# Fitting a nanobody to riboflavin synthase, swap by swap

A tyrosine stands out from a helix on riboflavin synthase from a Marinimicrobia bacterium, its ring offering both a flat surface and a hydroxyl. Around it lie acidic side chains, polar loops and a hydrophobic patch. This is the site our 119-residue nanobody faces.

Target sequence: MFTGIVQGIGKIDSVKKCDKSIKLAVTAGSFLDGTSVGDSISINGVCLTVTSVDNKIFNADVVLETINKTNLKYLSVGDNVNLEKAMSASSRFDGHIVQGHIEGTGLVVKIIKEEENFIVKIKISDDLLKYCIHKGSIAINGVSLTIARIEENIIDIWIIPHTLSHTTFGLISTNDIVNIETDIIAKYVEKMLIKQK

Starting nanobody: QVQLQESGGGLVQAGGSLRLSCAASGITISGYKMAWYRQTPGKQRERIAIIYEFDRTDYVDSVKGRFTISRDDAKNTMYLQMNSLIPEDTAVYYCNLRFFIGGEQLEFWGRGTQVTVSS

Here is the predicted structure of the unmutated complex.
């Protein structure tokens, strides 16, 4: 379980493509303090298991299903990624409930700079859109954000300076592919509505 | 058709400066991230500078403070200003454009321009 509050920015050290998986090595520096093999780390919102950790670098394997659903397949050496450690029993709930189970991707179609903020417009599929609501929560590349506007298949996200400086949103560009996880609360509401008579 | 054309390479003495240009055609570069790579014989290409939308930039440590990436959207051209050149900067320099369209990642390279720094 995660909160969508990014704790560090990692840099891809290596990408090794295997038969049905990708092996990632990520430079993460002091973010890795206290990290052990078997721990869960979110990489751009994807929950992955640490397979090894050495000094400032950790490794994780990405299975085929995750490769197909996420932007992890597009990572190259030198690319930056958002990092978050899995919640502990004593963790604060500062964002929203984030599982680290990416449902699909969105396309950044426009970025508008407004003073110190960015407005990022993201095109998403109908399957994801049905779980989106004005002022609702959404995780994008592992960042807990509020949906400011919905128009057709495009959601508007307002990114404040703190988020720009502490996440890969500071480097976001038009035509980027971003990982999407919709708010799990919406899925429970849908299930409850199906059961109503 | 997207094409990238580098220019401005050549021979220069250590301590000197060069300005590389990358002219783009077939696409308007505004809003896309673009990068400079370099390659020495026997080594892999290394990304040394990148420019994002709104002229946000990043550099590898070996060139930080000496090289400046920029672009002119009106001229559809990216630049690399290289100051305080050292022999270790000798390489073929490539411009790069990478983006997604229709759910597919596309990547374009220039032909490269040689930079040789004499001691």
């Amino acid at each position: 379980m995660f909160t969508g509050i990014v704790q560090g920015i990692g840099k891809i050290d290596s990408v090794k493509k295997c038969d049905k998986s990708i092996k990632l090595a990520v430079t993460a520096g002091s973010f890795l303090d206290g990290t052990s093999v078997g721990d869960s780390i979110s990489i751009n919102g994807v929950c992955l298991t640490v397979t090894s950790v050495d000094n400032k670098i950790f490794n994780a394997d990405v299975v085929l299903e995750t490769i197909n659903k996420t932007n992890l397949k597009y990572l190259s050496v030198g690319d930056n990624v958002n990092l978050e450690k899995a919640m502990s029993a004593s963790s604060r709930f500062d964002g929203h409930i984030v599982q680290g189970h990416i449902e699909g991707t969105g396309l950044v179609v426009k970025i508008i700079k407004e003073e110190e903020n960015f407005i990022v417009k993201i095109k998403i599929s109908d399957d994801l859109l049905k779980y989106c609501i004005h002022k609702g929560s959404i995780a994008i590349n592992g960042v807990s954000l509020t949906i400011a506007r919905i128009e057709e298949n495009i959601i508007d996200i307002w990114i404040i300076p703190h988020t720009l400086s502490h996440t890969t949103f500071g480097l976001i560009s038009t035509n980027d592919i971003v990982n999407i996880e919709t708010d799990i609360i919406a899925k429970y509401v849908e299930k409850m509505l199906i059961k109503q008579k | 058709q997207v094409q990238l054309q580098e220019s401005g390479g050549g021979l220069v003495q250590a301590g000197g400066s060069l300005r590389l240009s990358c002219a783009a055609s077939g696409i308007t570069i505004s809003g896309y991230k673009m990068a400079w790579y370099r390659q020495t014989p026997g080594k892999q290409r290394e990304r040394i500078a990148i420019i994002y939308e709104f002229d946000r930039t990043d550099y590898v440590d070996s060139v930080k403070g000496r090289f400046t990436i920029s672009r002119d959207d009106a001229k559809n051209t990216m630049y690399l200003q290289m100051n305080s050149l050292i022999p270790e900067d000798t390489a073929v320099y490539y411009c790069n454009l990478r983006f997604f369209i229709g759910g597919e990642q596309l990547e374009f390279w220039g032909r490269g321009t040689q930079v040789t720094v004499s001691s």

The structures and outcomes that follow are all computed, with nothing measured in a lab. Residues are numbered sequentially along each chain, not by an antibody scheme. Every round starts from the best design so far and is compared with it.

## Round 1: K33R and E53D

With K33R in CDR1 and E53D in CDR2, the design ranks far worse. The binder's K33 forms a salt bridge with target D176, and its E53 hydrogen-bonds to target T174, backbone included. Both swaps keep the charge but change the reach. The variant cannot be placed reliably on the target, and this round cannot separate the two.

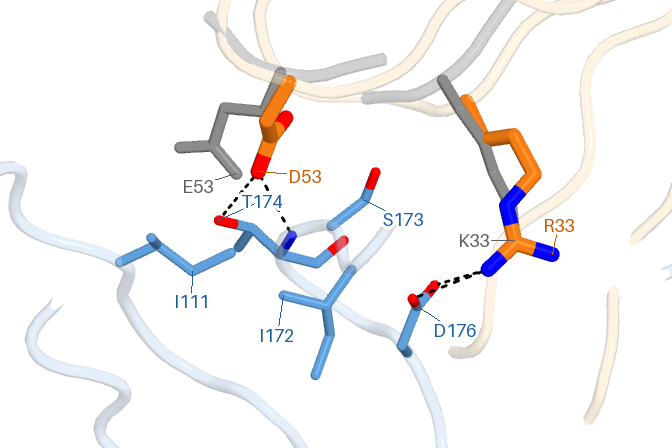
E53D and K33R near target T174 and D176, with old side chains gray, new ones orange and target residues blue. Throughout, dashed lines are the polar contacts of just the one model drawn; the discussion ignores those that don't recur across predictions.

## Round 2: E53N

E53N alone lowers predicted affinity. Asparagine is shorter than glutamate and neutral, so it may be a poorer partner for target T174. With no dependable model of the complex, that remains a guess.

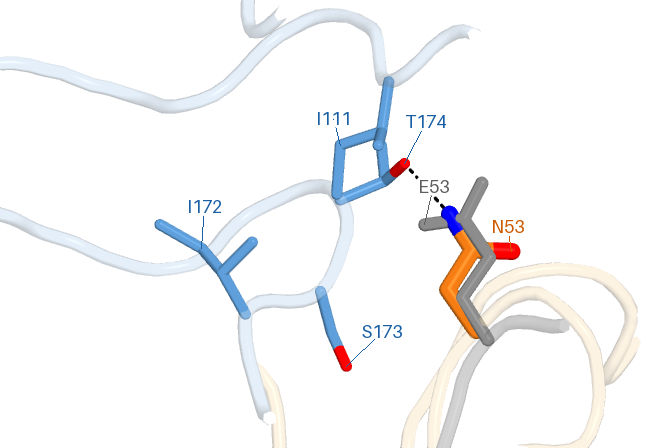
E53N beside target I111, S173 and T174.

## Round 3: Y52W and R98S

Pairing Y52W in CDR2 with R98S in CDR3 is predicted to weaken binding sharply. Binder Y52 rests against target L171, while R98 hydrogen-bonds to target S76 and pairs with D79. Tryptophan needs more room and serine cannot form a salt bridge. Either could matter, and no convincing arrangement emerges to tell us which.

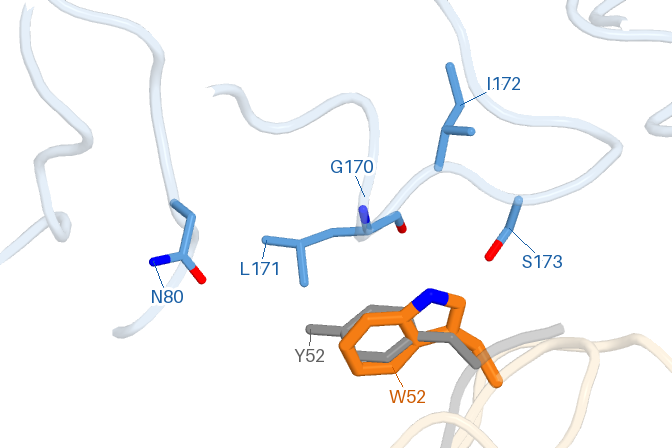
Y52W with target N80, L171 and S173.

## Round 4: E53D and I101L

E53D plus I101L in CDR3 leaves the ranking about level, so neither is kept. The shorter D53 still hydrogen-bonds to target T174, though no longer to its backbone. It also leans on target S173 and bonds to it through its own backbone. Binder position 101 has no lasting contact either way. Since aspartate is tolerated here, suspicion for round 1 shifts toward K33R.

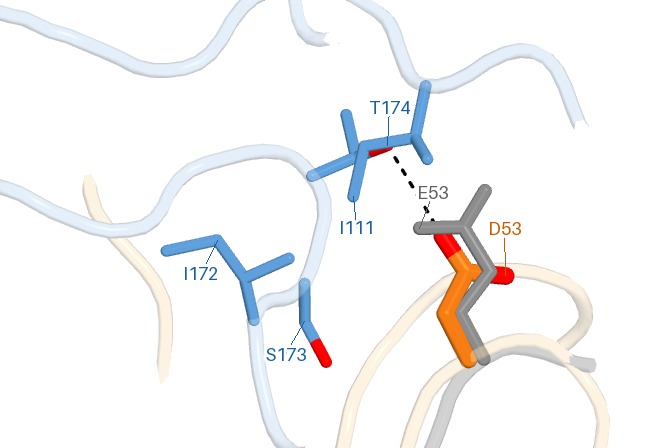
E53D next to target I172, S173 and T174.

## Round 5: D58E

The CDR2 swap D58E ranks better. Binder D58 only grazes target K11, whereas E58 hydrogen-bonds to target N80. The extra methylene probably brings the same charged group within reach of a partner. This becomes the best design so far.

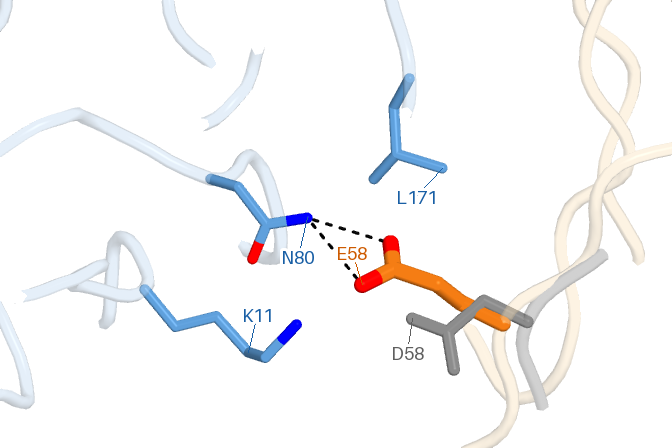
D58E among target K11, N80 and L171.

## Round 6: R56I and F100H

Predicted affinity is much lower with R56I in CDR2 and F100H in CDR3. Binder R56 lies against target F118, G170 and L171 and hydrogen-bonds to the backbone of G170 and I172. Isoleucine has no side-chain donors and merely brushes G170 and L171.

H100 packs against target Y74 and I177 as phenylalanine does, and binder Y32 gains contact with target N175. Losing the arginine looks the likelier cause, though it is not tested alone.

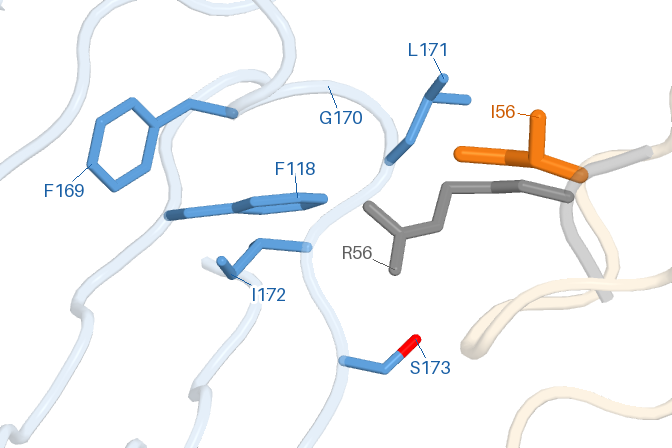
R56I facing target F118, G170, L171 and I172.

## Round 7: F99V

F99V in CDR3 is predicted to strengthen binding greatly. Binder F99 has no consistent contact with the target, and V99 only skims target N175. The visible gains are nearby: the binder's F100 backbone bonds to N175, its Y32 packs against N175, and its E53 backbone bonds to target S173. A smaller, branched side chain may let the loops settle closer. V99 joins E58 in the best design so far.

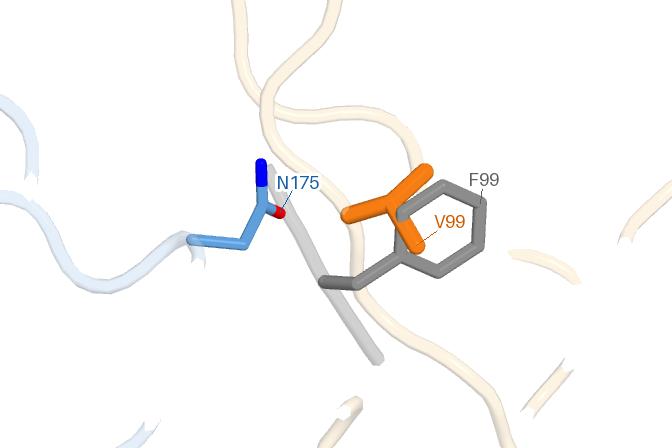
F99V near target N175.

## Round 8: Y52N and R56Y

Together, Y52N and R56Y rank far worse. Binder N52 trades packing on target L171 for a hydrogen bond to the backbone of I172. Y56 still lies against target F118 and bonds to K113, but gives up arginine's contact with L171 and its bonds to the G170 and I172 backbone.

Elsewhere, binder K33 and I50 find target L171, and V60 meets target K11. Yet binder E53 leaves target S173, and E58 loses a salt bridge it has by now formed with K11. The new contacts apparently do not repay the old.

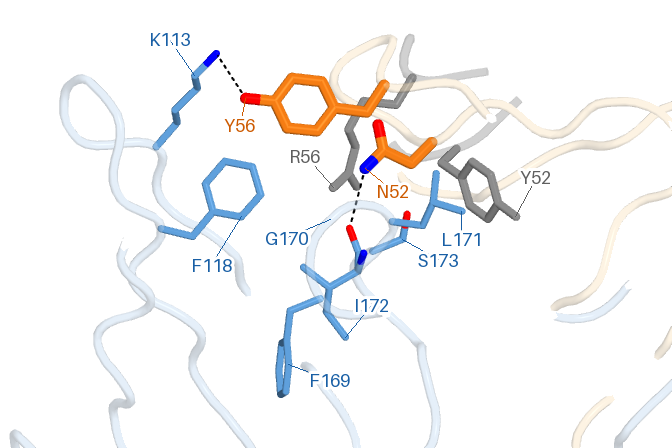
R56Y and Y52N around target K113, F118, L171 and I172.

## Round 9: Y52D and R98N

Y52D with R98N brings a steep fall in predicted affinity, and the variant finds no reliable position. Aspartate replaces the ring on target L171 with a charge. Asparagine lacks the length and charge with which binder R98 reaches target D79, S76 and the Y74 backbone. Both are plausible culprits.

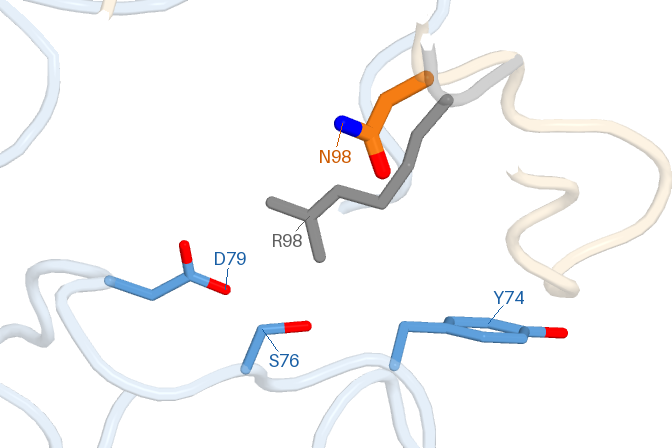
R98N laid onto the earlier design's pose, with target Y74, S76 and D79.

## Round 10: K33R and R98I

The combination of K33R and R98I ranks much worse, again without a trustworthy complex. Binder K33 fits against target S173 while pairing with D176, and a broader arginine may not suit that space. Isoleucine at 98 cannot pair with target D79. Every replacement of K33 or R98 has fared badly, but always alongside another swap.

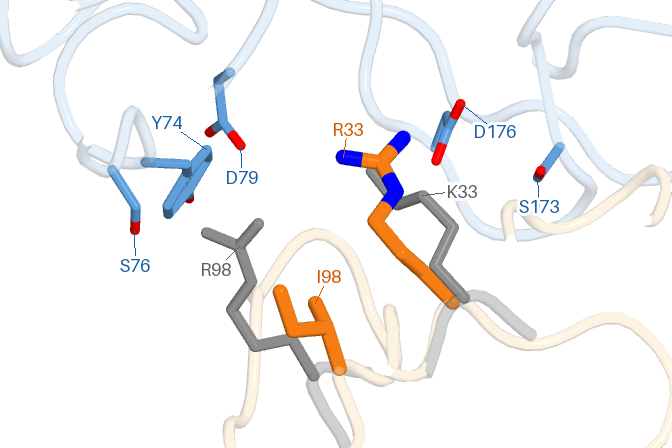
K33R and R98I laid onto the earlier design's pose, near target S76, D79, S173 and D176.

## Round 11: Y52R

On its own, Y52R is predicted to weaken binding substantially. Like tyrosine, R52 packs against target L171, and it adds a hydrogen bond to that residue's backbone. However, binder R56 stops packing on L171, the framework's R47 stops packing on target G78, and E53 changes how it bonds to target S173. The tyrosine's particular size and shape may keep its neighbors in place, which would also fit the results with tryptophan, asparagine and aspartate.

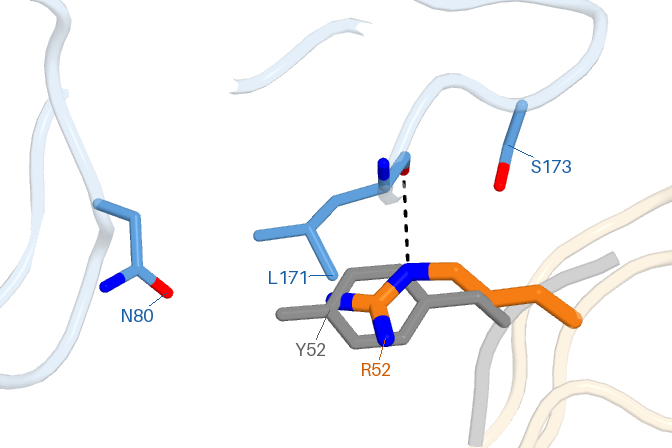
Y52R beside target N80, L171 and S173.

## Round 12: Q105E

Predicted affinity drops steeply with Q105E in CDR3. Binder Q105 lies against target Y74, and glutamate has nearly the same shape, which points to charge as the problem. An acid may be unwelcome by that ring, though the modelled complex is too uncertain to show why.

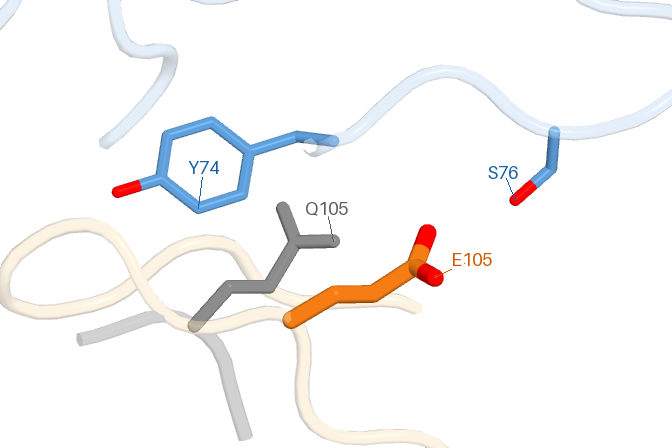
Q105E with target Y74 and S76.

## Round 13: Y32T and E53H

Y32T in CDR1 with E53H ranks far worse. Binder Y32 packs against target N175, which the smaller threonine hardly reaches. H53 keeps contact with target S173 and adds I111, but loses the hydrogen bonds to T174. The binder's G31 backbone picks up T174, while F100 loses its backbone bond to N175 and E58 comes off target L171. Either swap could be loosening the hold on this loop.

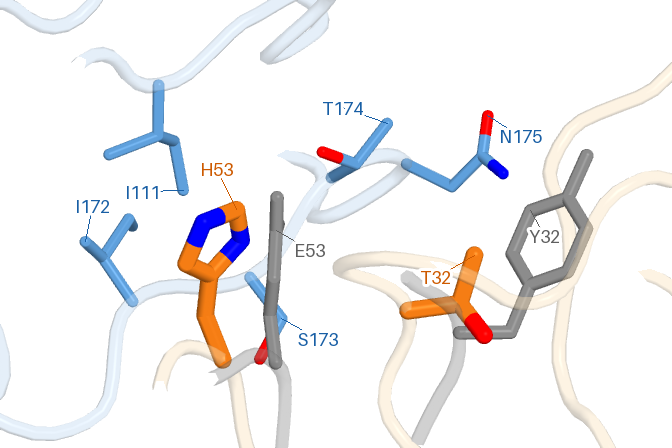
E53H and Y32T along target I111, S173, T174 and N175.

## Round 14: Y32N and F54L

The design carrying Y32N and the CDR2 swap F54L has lower predicted affinity. Binder N32 falls out of contact with target N175. F54 spans target I111, K113 and F118, but leucine covers only F118. Binder E53, F100 and Q105 find new contacts with target T174 or N175, while the backbone bonds from E53 to S173 and F100 to N175 disappear. Both swaps remove nonpolar surface, a plausible shared cost.

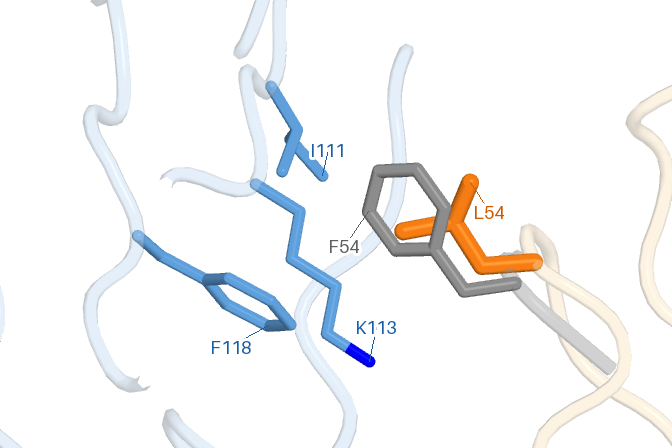
F54L against target I111, K113 and F118.

## Round 15: Y32L and E107H

Y32L with E107H in CDR3 ranks better, and both are kept. Unlike threonine or asparagine, leucine at 32 preserves the packing on target N175. Binder E107 has no stable contact, and H107 just grazes target S76. Binder Q105 gains a bond to the target's Y74 backbone, while R98 loses its bond to S76. Removing an acid may help on a face that carries target D79, but neither swap can claim the gain alone.

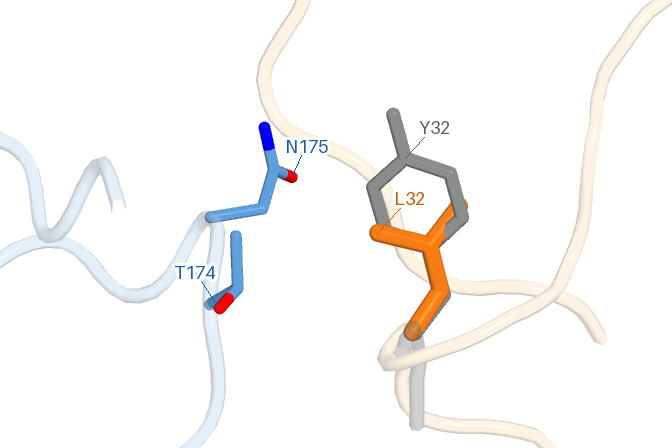
Y32L beside target T174 and N175.

## The resulting design

The best design overall carries Y32L, D58E, F99V and E107H. It ranks far better than the start, and its interface is predicted with confidence.

Final sequence: QVQLQESGGGLVQAGGSLRLSCAASGITISGLKMAWYRQTPGKQRERIAIIYEFDRTEYVDSVKGRFTISRDDAKNTMYLQMNSLIPEDTAVYYCNLRVFIGGEQLHFWGRGTQVTVSS

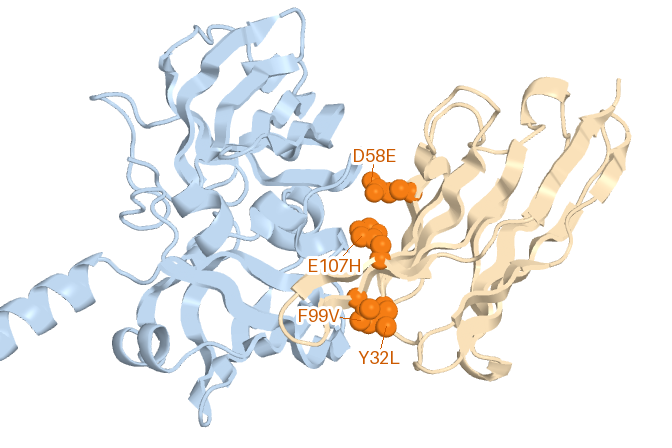
The whole final complex, with the target pale blue, the binder pale orange and side chains that differ from the start as orange spheres.

## What this target wants

The predictions favor positive charges opposite the target's acids: binder K33 for D176, and R47 and R98 for D79. They favor an acid at binder 53 for the target's S173 and T174, and glutamate at 58, long enough to reach target K11 and N80.

On the hydrophobic patch, they favor binder Y52 against target L171, F54 across I111, K113 and F118, and R56, which both packs and bonds to the target's backbone. Binder F100 covers target L107 and I177, and neutral Q105 suits target Y74. Near target N175, leucine or tyrosine packs well at binder 32, and valine is preferred to phenylalanine at 99.

The clearest things to avoid, by these predictions, are arginine at binder 52, glutamate at 105 and asparagine at 53. Replacing K33, F54, R56 or R98, or putting a small polar residue at 32, also looks risky, though that evidence comes only from paired swaps.